# Antibody Fv design against a Phascolarctobacterium DUF1659 domain-containing protein

Target sequence: MKGAENMTVSKNPTSLKLSMDVENGTNSLGAMQTKSTSVGSVRLDAEAAKCLAVTEAIGELMSHAVVNVYVTEKAELDKAE

Starting Fv, with each chain numbered sequentially: VH: QVQLVQSGAEVKKPGSSVKVSCKASGGSFSDKIISWVRQAPGQGLEWMGSILPILQMTNYAQKFQGRVTITADESTSTAYMELSSLRSEDTAVYYCARSDQFHWPHWGQGTLVTVSS VL: DIQMTQSPSSVSASVGDRVTITCRASQGIRDFFNWYQQKPGKAPKLLIYAASNLQSGVPSRFSGSGSGTDFTLTISSLQPEDFATYYCQQSFNGYTFGQGTKVEIK

Structure prediction before any mutation:
Amino acid sequence: MKGAENMTVSKNPTSLKLSMDVENGTNSLGAMQTKSTSVGSVRLDAEAAKCLAVTEAIGELMSHAVVNVYVTEKAELDKAE
Amino acid sequence: QVQLVQSGAEVKKPGSSVKVSCKASGGSFSDKIISWVRQAPGQGLEWMGSILPILQMTNYAQKFQGRVTITADESTSTAYMELSSLRSEDTAVYYCARSDQFHWPHWGQGTLVTVSS
Amino acid sequence: DIQMTQSPSSVSASVGDRVTITCRASQGIRDFFNWYQQKPGKAPKLLIYAASNLQSGVPSRFSGSGSGTDFTLTISSLQPEDFATYYCQQSFNGYTFGQGTKVEIK
């Protein structure tokens, strides 16, 4: 293998997706249940505070109680040159 | 300073449509809910519907479902409310307001729409 | 739909009086509840949000209380500039305003 010192692996984000858990009734034990709901894709440089603000606005508009907000990163693994 | 500036008063005939604009300045637009409310003369406030511009996601009051269309243009920071099939009882002042987490600290100045023969 | 019922419909009071306005929701709405003031020819102005939080720039003589279904706006010492109509609003599921309470100065 040529240039073993040059053999590095980079992680290159390709998308960020926003999702939320909303209240979805109770189970047979009386515990609150949630439902995962996709919000959409966001810019790779989106600030967490802005993502949270948008997700809370969606909850207000839809009249659903938002419990959690998630960002899911998809990234490509490449050999760096 | 958040400001909401609405289009001017209109006089309309029954059966026509009206489209009122609400231009926002001083703050973010796309991630804030814009709501539309009307007030008939001497009457209370009535919510018509709301939009989240970044997703063009709307929620309409059931009374207005099918007659109201709310849109937003992110490039001009402007929301629009269109009410169709106008009747004399649609004579009212129409307000836009911007939500800040379940309450409305910012209101437009109101637009009088008069529907008469 | 969540109905919001205000009481009284109007009140006539003197400067310095304590004024209390109530609002009842047709179902539980937790603290997703606001109070607005409206003067003739003007847009409504937010006074109280989340049942009890005073909006910036609103005089401290205004206070809100309540949770669930029963809510109260109190003006501790009525001033001449408080002549207005007051509206409650739920923001729990869509939005609904009460019918309004007109406060008149004697």

All structures and binding effects described here were predicted rather than measured.

## Trial 1: heavy L55I + light Y95W

With heavy L55I + light Y95W, binding was predicted to be poorer than in the starting design. Heavy Ile55 in CDR-H2 kept the leucine's contact with target Ile58 and added Leu18 and Val42. In CDR-L3, however, light Tyr95 had hydrogen-bonded to target Glu60, and tryptophan, which lacks the hydroxyl, made no lasting contact. Heavy Ser99's bond to Glu60 also vanished, along with others nearby. These polar losses may have outweighed the new packing.

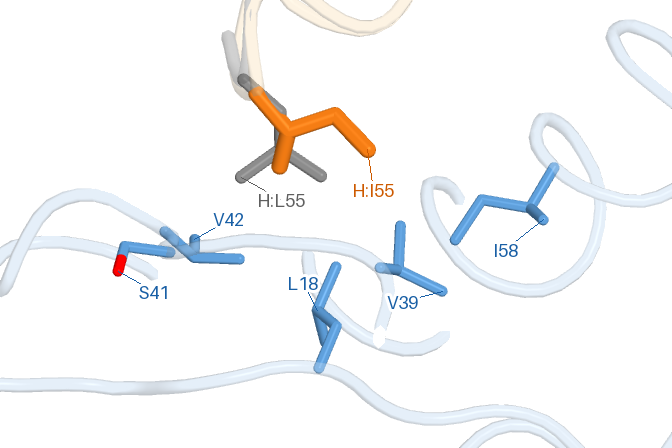
Heavy L55I near target Leu18, Val42 and Ile58, with the old binder overlaid on the new pose, the old side chain in gray, the new in orange and the target in blue. Only one of the repeated predictions is pictured each time, with dashes for its possible hydrogen bonds; some don't hold up in repeat predictions, and the text doesn't count them.

## Trial 2: heavy F102R + light F92H

Heavy F102R + light F92H was predicted to benefit binding, and this variant became the current lead. Heavy Arg102 in CDR-H3 preserved the phenylalanine's packing and backbone hydrogen bond with target Glu60, and its long, polar side chain could also bond to the backbone of His64. Light position 92 only grazed target Ser63 before and after. The new bond might have helped, but neither substitution was tested alone.

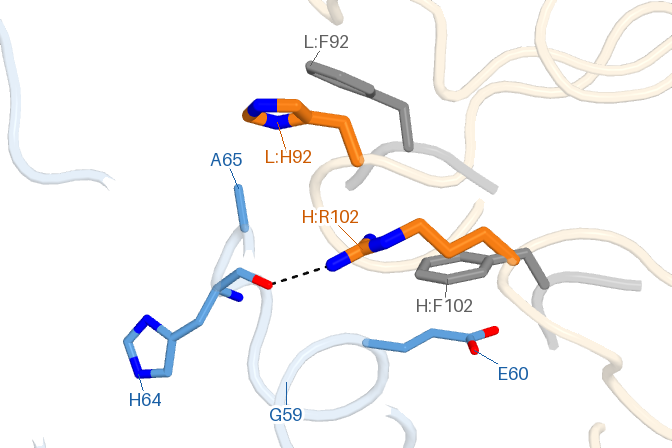
Heavy F102R + light F92H with target Glu60, His64 and Ala65.

## Trial 3: heavy L52W + light R30H

The binder bearing heavy L52W + light R30H was expected to bind far worse than the current lead, and could not be placed reliably on the target. Heavy Leu52 had rested against Ala57 and Ile58 on the target helix, where tryptophan may have been too bulky. Light Arg30 in CDR-L1 had formed a salt bridge with target Glu23, which a shorter, mostly neutral histidine would struggle to keep.

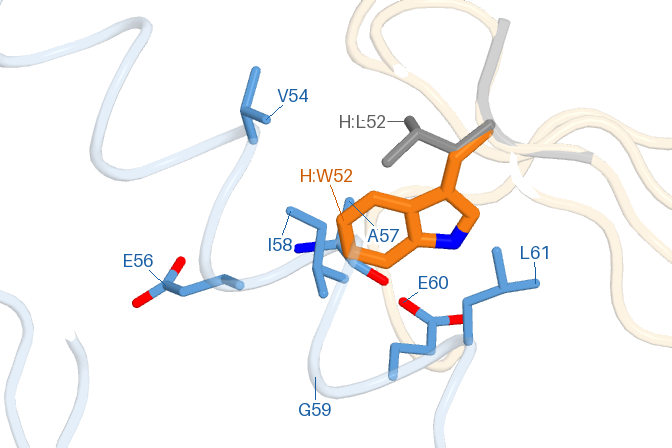
Heavy L52W overlaid on the earlier design's pose, beside target Ala57, Ile58 and Leu61.

## Trial 4: heavy S99Y + light G94H

Heavy S99Y + light G94H appeared highly detrimental to predicted binding, leaving no dependable model of the complex. Heavy Ser99 had hydrogen-bonded to target Glu60, and the backbone of light Gly94 to target Ser63. Both small residues lay close against the target, so a ring at either position could have caused crowding.

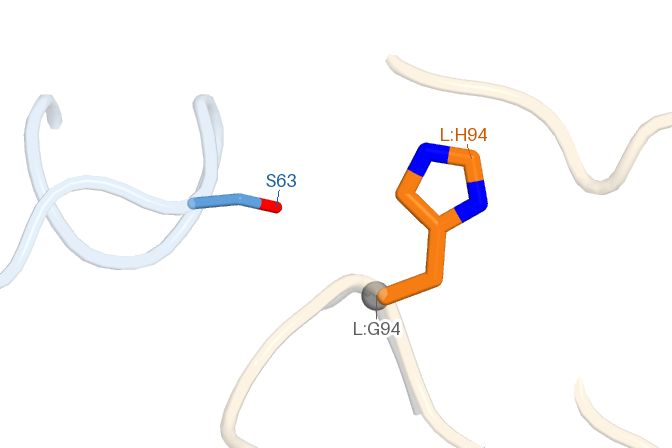
Light G94H overlaid on the earlier design's pose, beside target Ser63.

## Trial 5: heavy I33M + S99R

For the heavy I33M + S99R variant, the modelled interface bound worse. Heavy Met33 in CDR-H1 touched the same target residues as isoleucine had: Ala57, Glu60 and Leu61. Heavy Arg99 replaced the serine's hydrogen bond to Glu60 with a salt bridge and also leaned on Ala57. These contacts did not explain the decline, though confining two flexible side chains may have carried a cost.

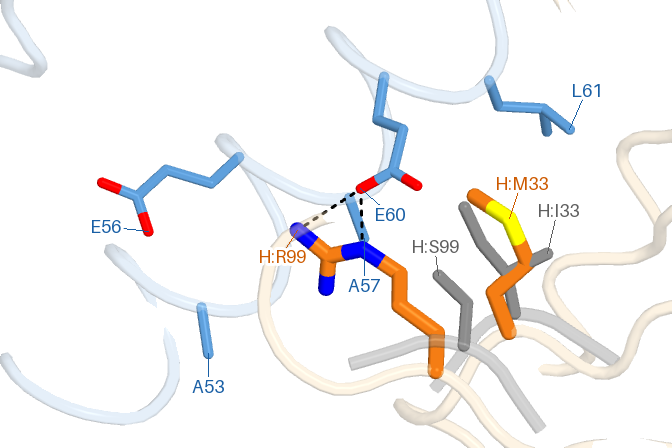
Heavy I33M + S99R with target Ala57, Glu60 and Leu61.

## Trial 6: heavy L52V + I54W

In silico, heavy L52V + I54W raised affinity, and the variant became the current lead. Heavy Ile54 had touched only target Val54, whereas tryptophan also spread across Val42, Ala46, Lys50 and Cys51, where a loop met the helix. The smaller heavy Val52 kept target Ala57 and Ile58 and added Leu61, while heavy Asp31 gained Ala53 and Val54. Broader burial of nonpolar surface probably drove the gain, although the substitutions were not separated.

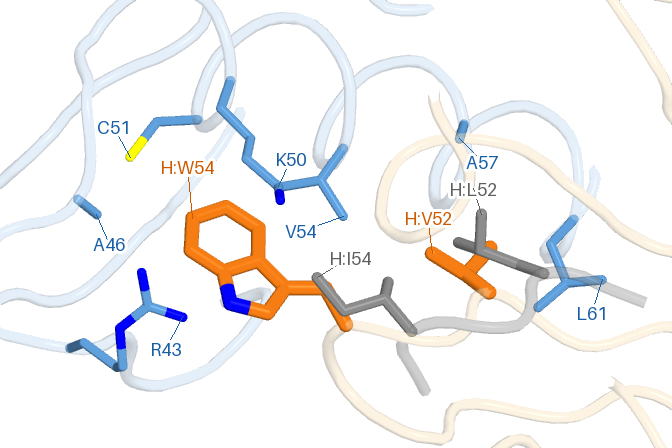
Heavy L52V + I54W with target Ala46, Lys50, Cys51, Val54, Ala57 and Leu61.

## Trial 7: light N93I

With light N93I, predicted binding was comparable, and the current lead was kept. Light Asn93 had both packed against and hydrogen-bonded to Ser63, in the loop after the target helix. Isoleucine kept only the packing. The bond seemed to add little, perhaps because water could satisfy the serine equally well.

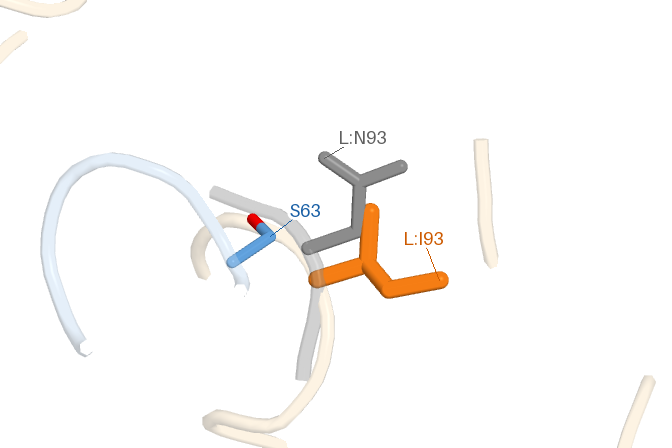
Light N93I beside target Ser63.

## Trial 8: heavy R102I

Relative to the current lead, heavy R102I was predicted to be strongly detrimental. Isoleucine retained the packing and backbone bond with target Glu60 but lost the bond to His64. Light Tyr95 also lost its hydrogen bond to Glu60. A side chain branching next to the backbone may have strained CDR-H3 and disturbed its neighbors.

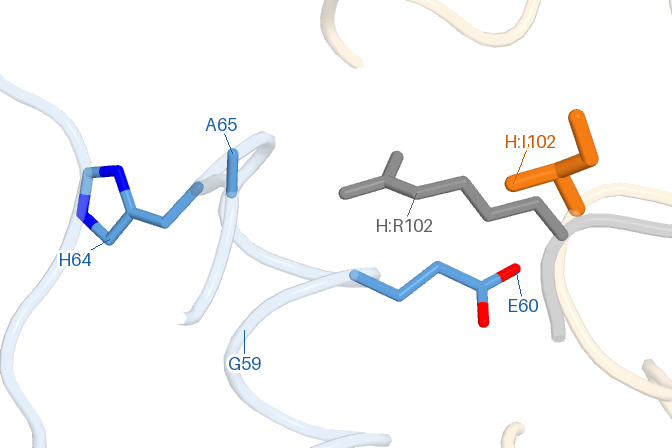
Heavy R102I with target Gly59, Glu60 and His64.

## Trial 9: heavy R102V

The binder bearing heavy R102V was expected to hold the target far more weakly, and its placement was too uncertain to assign contacts. Valine could not offer the arginine side chain's reach toward target His64. It also shares isoleucine's beta branch, which strengthened the suspicion that this shape was unsuitable beside target Glu60.

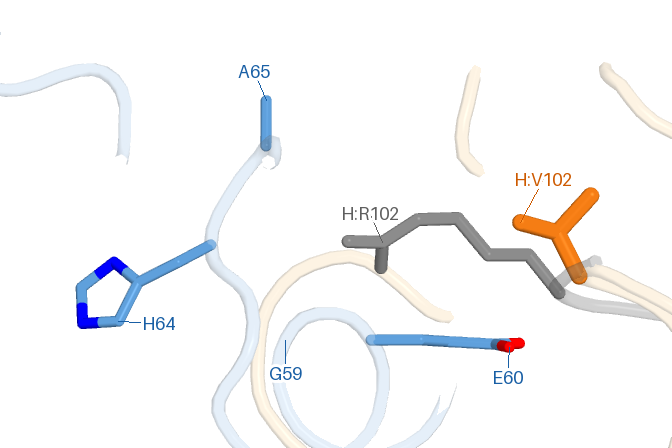
Heavy R102V with target Glu60, His64 and Ala65.

## Trial 10: heavy I33P

Heavy I33P appeared detrimental to computed binding. Proline still touched target Ala57 and Leu61 but lost the isoleucine's packing against Glu60. Its compact ring probably covered less of the helix, and it may also have constrained the CDR-H1 backbone unfavorably.

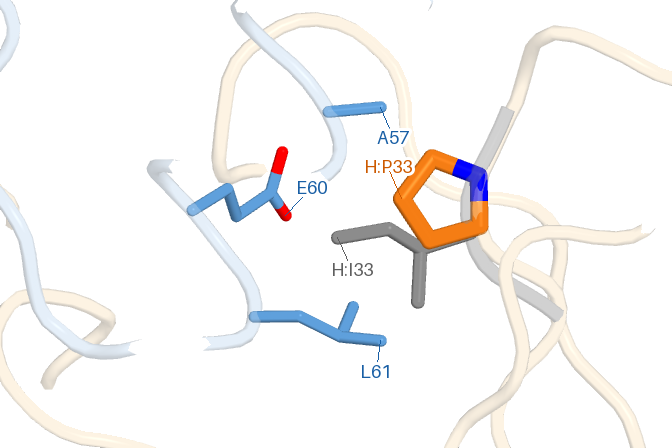
Heavy I33P with target Ala57, Glu60 and Leu61.

## Trial 11: heavy D31L + S50H

For the heavy D31L + S50H variant, the predicted interface bound much worse. Heavy Leu31 kept the aspartate's contacts with target Lys50 and Val54 but lost Ala53, and removed a negative charge near the lysine. Heavy His50 pressed on target Leu61, which serine had only brushed, while heavy Val52 lost Ala57 and Leu61. The histidine may have wedged CDR-H2 away from the helix, and a new salt bridge from heavy Glu74 to target Arg43 did not compensate.

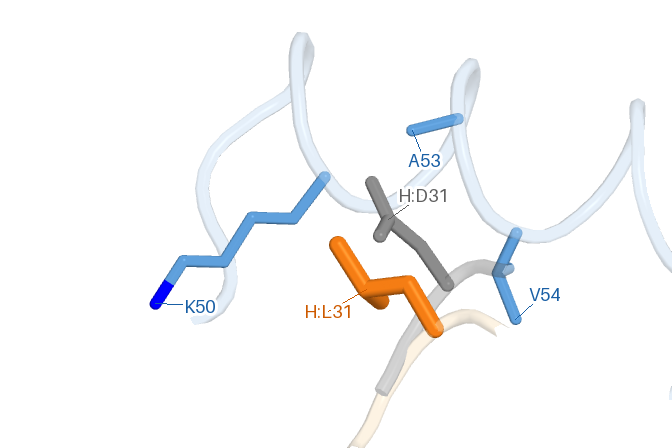
Heavy D31L with target Lys50, Ala53 and Val54.

## Trial 12: light N93Y

In silico, light N93Y left affinity about the same and was not carried forward. Tyrosine gave up the asparagine's hydrogen bond and only skimmed target Ser63, while light Tyr95 regained packing against Glu60. As with isoleucine, the bond at light position 93 looked dispensable.

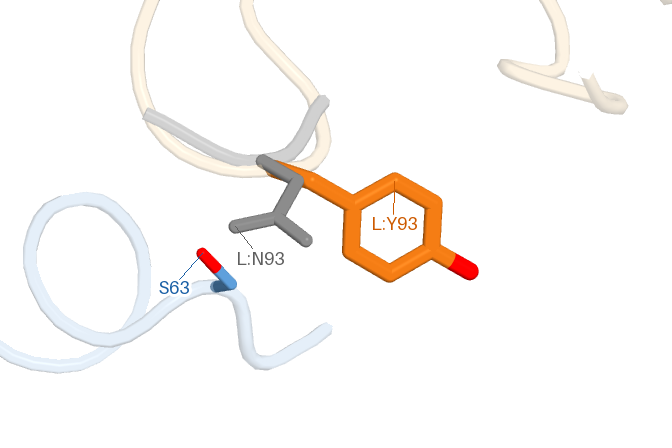
Light N93Y beside target Ser63.

## Trial 13: heavy R102Y

With heavy R102Y, binding was predicted to be comparable, so arginine stayed. Tyrosine kept the packing and backbone bond with target Glu60. Both the bond to target His64 and the salt bridge from light Arg30 to target Glu23 disappeared, so neither seemed essential. Arginine and tyrosine are long and unbranched at the beta carbon, which suggested that shape mattered more than charge here.

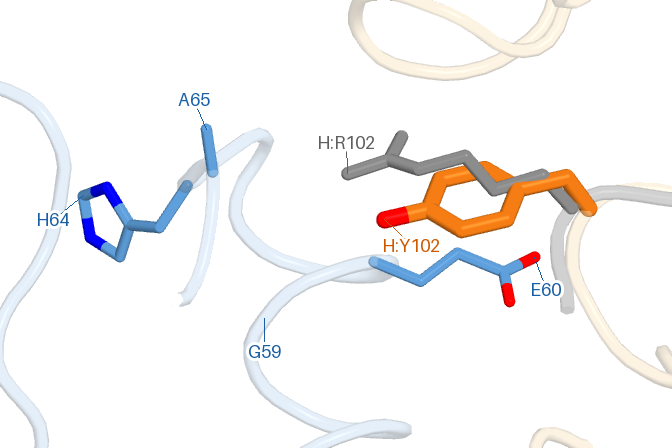
Heavy R102Y with target Gly59, Glu60 and His64.

## Trial 14: heavy D31N

Relative to the current lead, heavy D31N was predicted to harm binding. Asparagine stayed against target Lys50 and Val54 but, like leucine, lost Ala53. Because it is nearly the same size as aspartate, the decline pointed to a useful attraction between the negative charge and Lys50, although no direct salt bridge had been modelled.

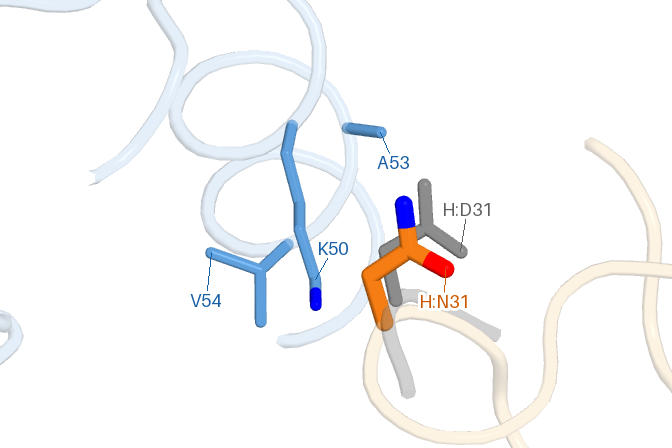
Heavy D31N with target Lys50, Ala53 and Val54.

## Trial 15: heavy M57L + light N93L

The binder bearing heavy M57L + light N93L was expected to bind worse than the current lead. Heavy Leu57 in CDR-H2 kept the methionine's contacts with target Ile58 and Met62 and added Leu61. Light Leu93 lost the hydrogen bond and most contact with target Ser63. Since other replacements had shed that bond harmlessly, the contacts offered no clear explanation.

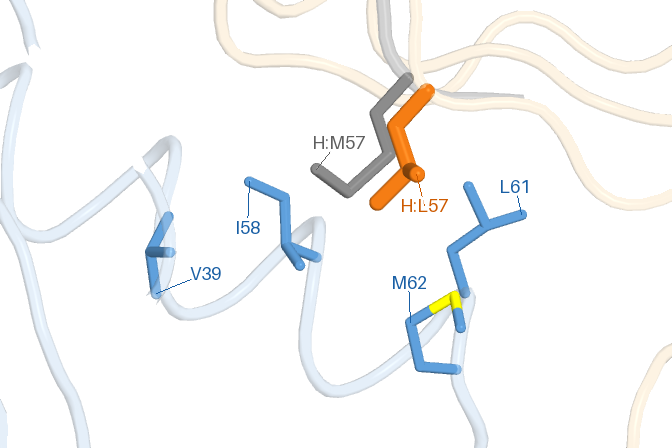
Heavy M57L with target Ile58, Leu61 and Met62.

## Trial 16: heavy M57A + light N93Y

Heavy M57A + light N93Y appeared inconsequential for predicted binding, and the current lead stood. Heavy Ala57 made only glancing contact with target Ile58, Leu61 and Met62, while heavy Leu55 picked up Val54. Light Tyr93 again just skimmed target Ser63. As light N93Y had been neutral alone, the methionine's packing probably contributed little.

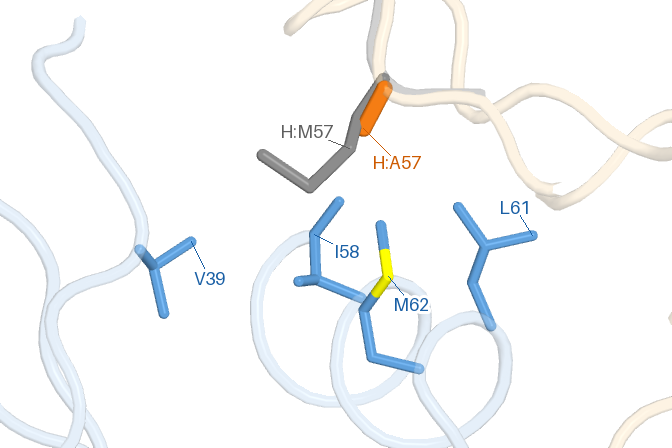
Heavy M57A with target Ile58, Leu61 and Met62.

## Trial 17: heavy L55R

For the heavy L55R variant, the modelled interface bound about equally well, and leucine was retained. Arginine traded packing on target Ile58 for a hydrogen bond to the backbone of Ser41, in a strand. Heavy Trp54 shifted from target Val42 and Ala46 toward Val39, Gly40 and Ile58. Gains and losses seemed to cancel.

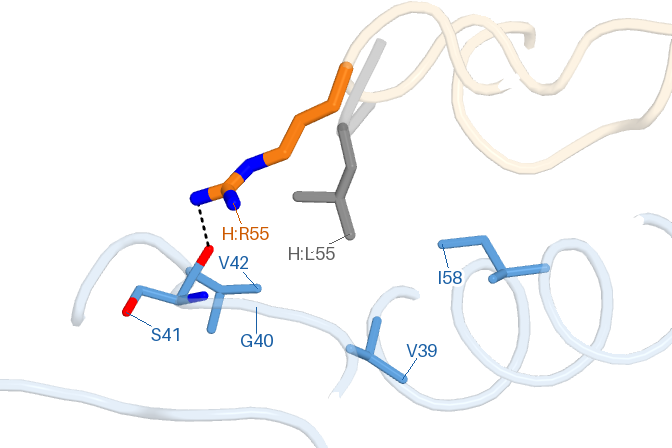
Heavy L55R with target Val39, Ser41, Val42 and Ile58.

## Trial 18: light F32W

In silico, light F32W raised affinity, and the substitution was carried forward. Light Phe32 in CDR-L1 had no persistent target contact in the current lead, whereas tryptophan packed against target Ala65. The larger ring probably closed a gap to the loop beyond the helix.

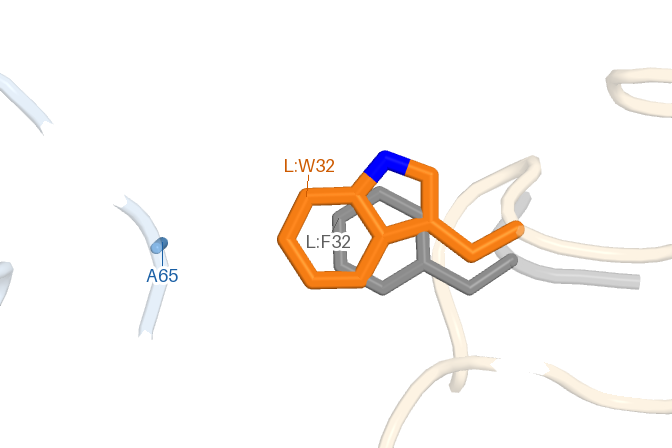
Light F32W beside target Ala65.

## Final design

The best design carried heavy L52V + I54W + F102R and light F32W + F92H. It was predicted to bind far better than the starting Fv, with a confidently modelled interface.

Final sequence: VH: QVQLVQSGAEVKKPGSSVKVSCKASGGSFSDKIISWVRQAPGQGLEWMGSIVPWLQMTNYAQKFQGRVTITADESTSTAYMELSSLRSEDTAVYYCARSDQRHWPHWGQGTLVTVSS VL: DIQMTQSPSSVSASVGDRVTITCRASQGIRDWFNWYQQKPGKAPKLLIYAASNLQSGVPSRFSGSGSGTDFTLTISSLQPEDFATYYCQQSHNGYTFGQGTKVEIK

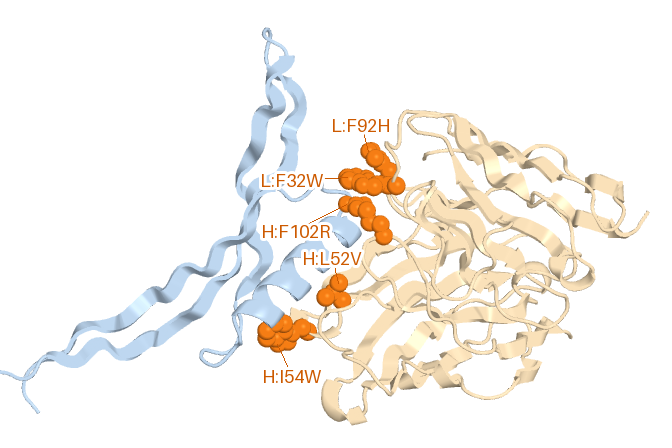
The final complex, with the target in pale blue, the binder in pale orange and the side chains that differ from the start as orange spheres.

## What the predictions favored

The predictions favored nonpolar coverage of the target helix around Val54, Ala57, Ile58 and Leu61. Heavy Ile33 and Val52 supplied compact aliphatic side chains, and heavy Asn59 bonded to the backbone of Leu61. Large aromatics suited the two ends of the site, with heavy Trp54 over the patch from target Val42 to Val54 and light Trp32 against Ala65. Heavy position 31 preferred aspartate, probably because of target Lys50.

Target Glu60 was the polar center, held by the light Tyr95 hydroxyl and the backbone of heavy residue 102, where arginine or tyrosine served equally well. The backbone of light Gly94 bonded to target Ser63. There was more freedom at the margins, where light position 93 accepted isoleucine or tyrosine, heavy 55 arginine and heavy 57 alanine.

The clearest things to avoid were beta-branched residues at heavy 102, proline at heavy 33 and loss of the charge at heavy 31. Larger side chains at heavy 50, 52 and 99 or light 94 and 95 were also disfavored, though each was tried only alongside another substitution.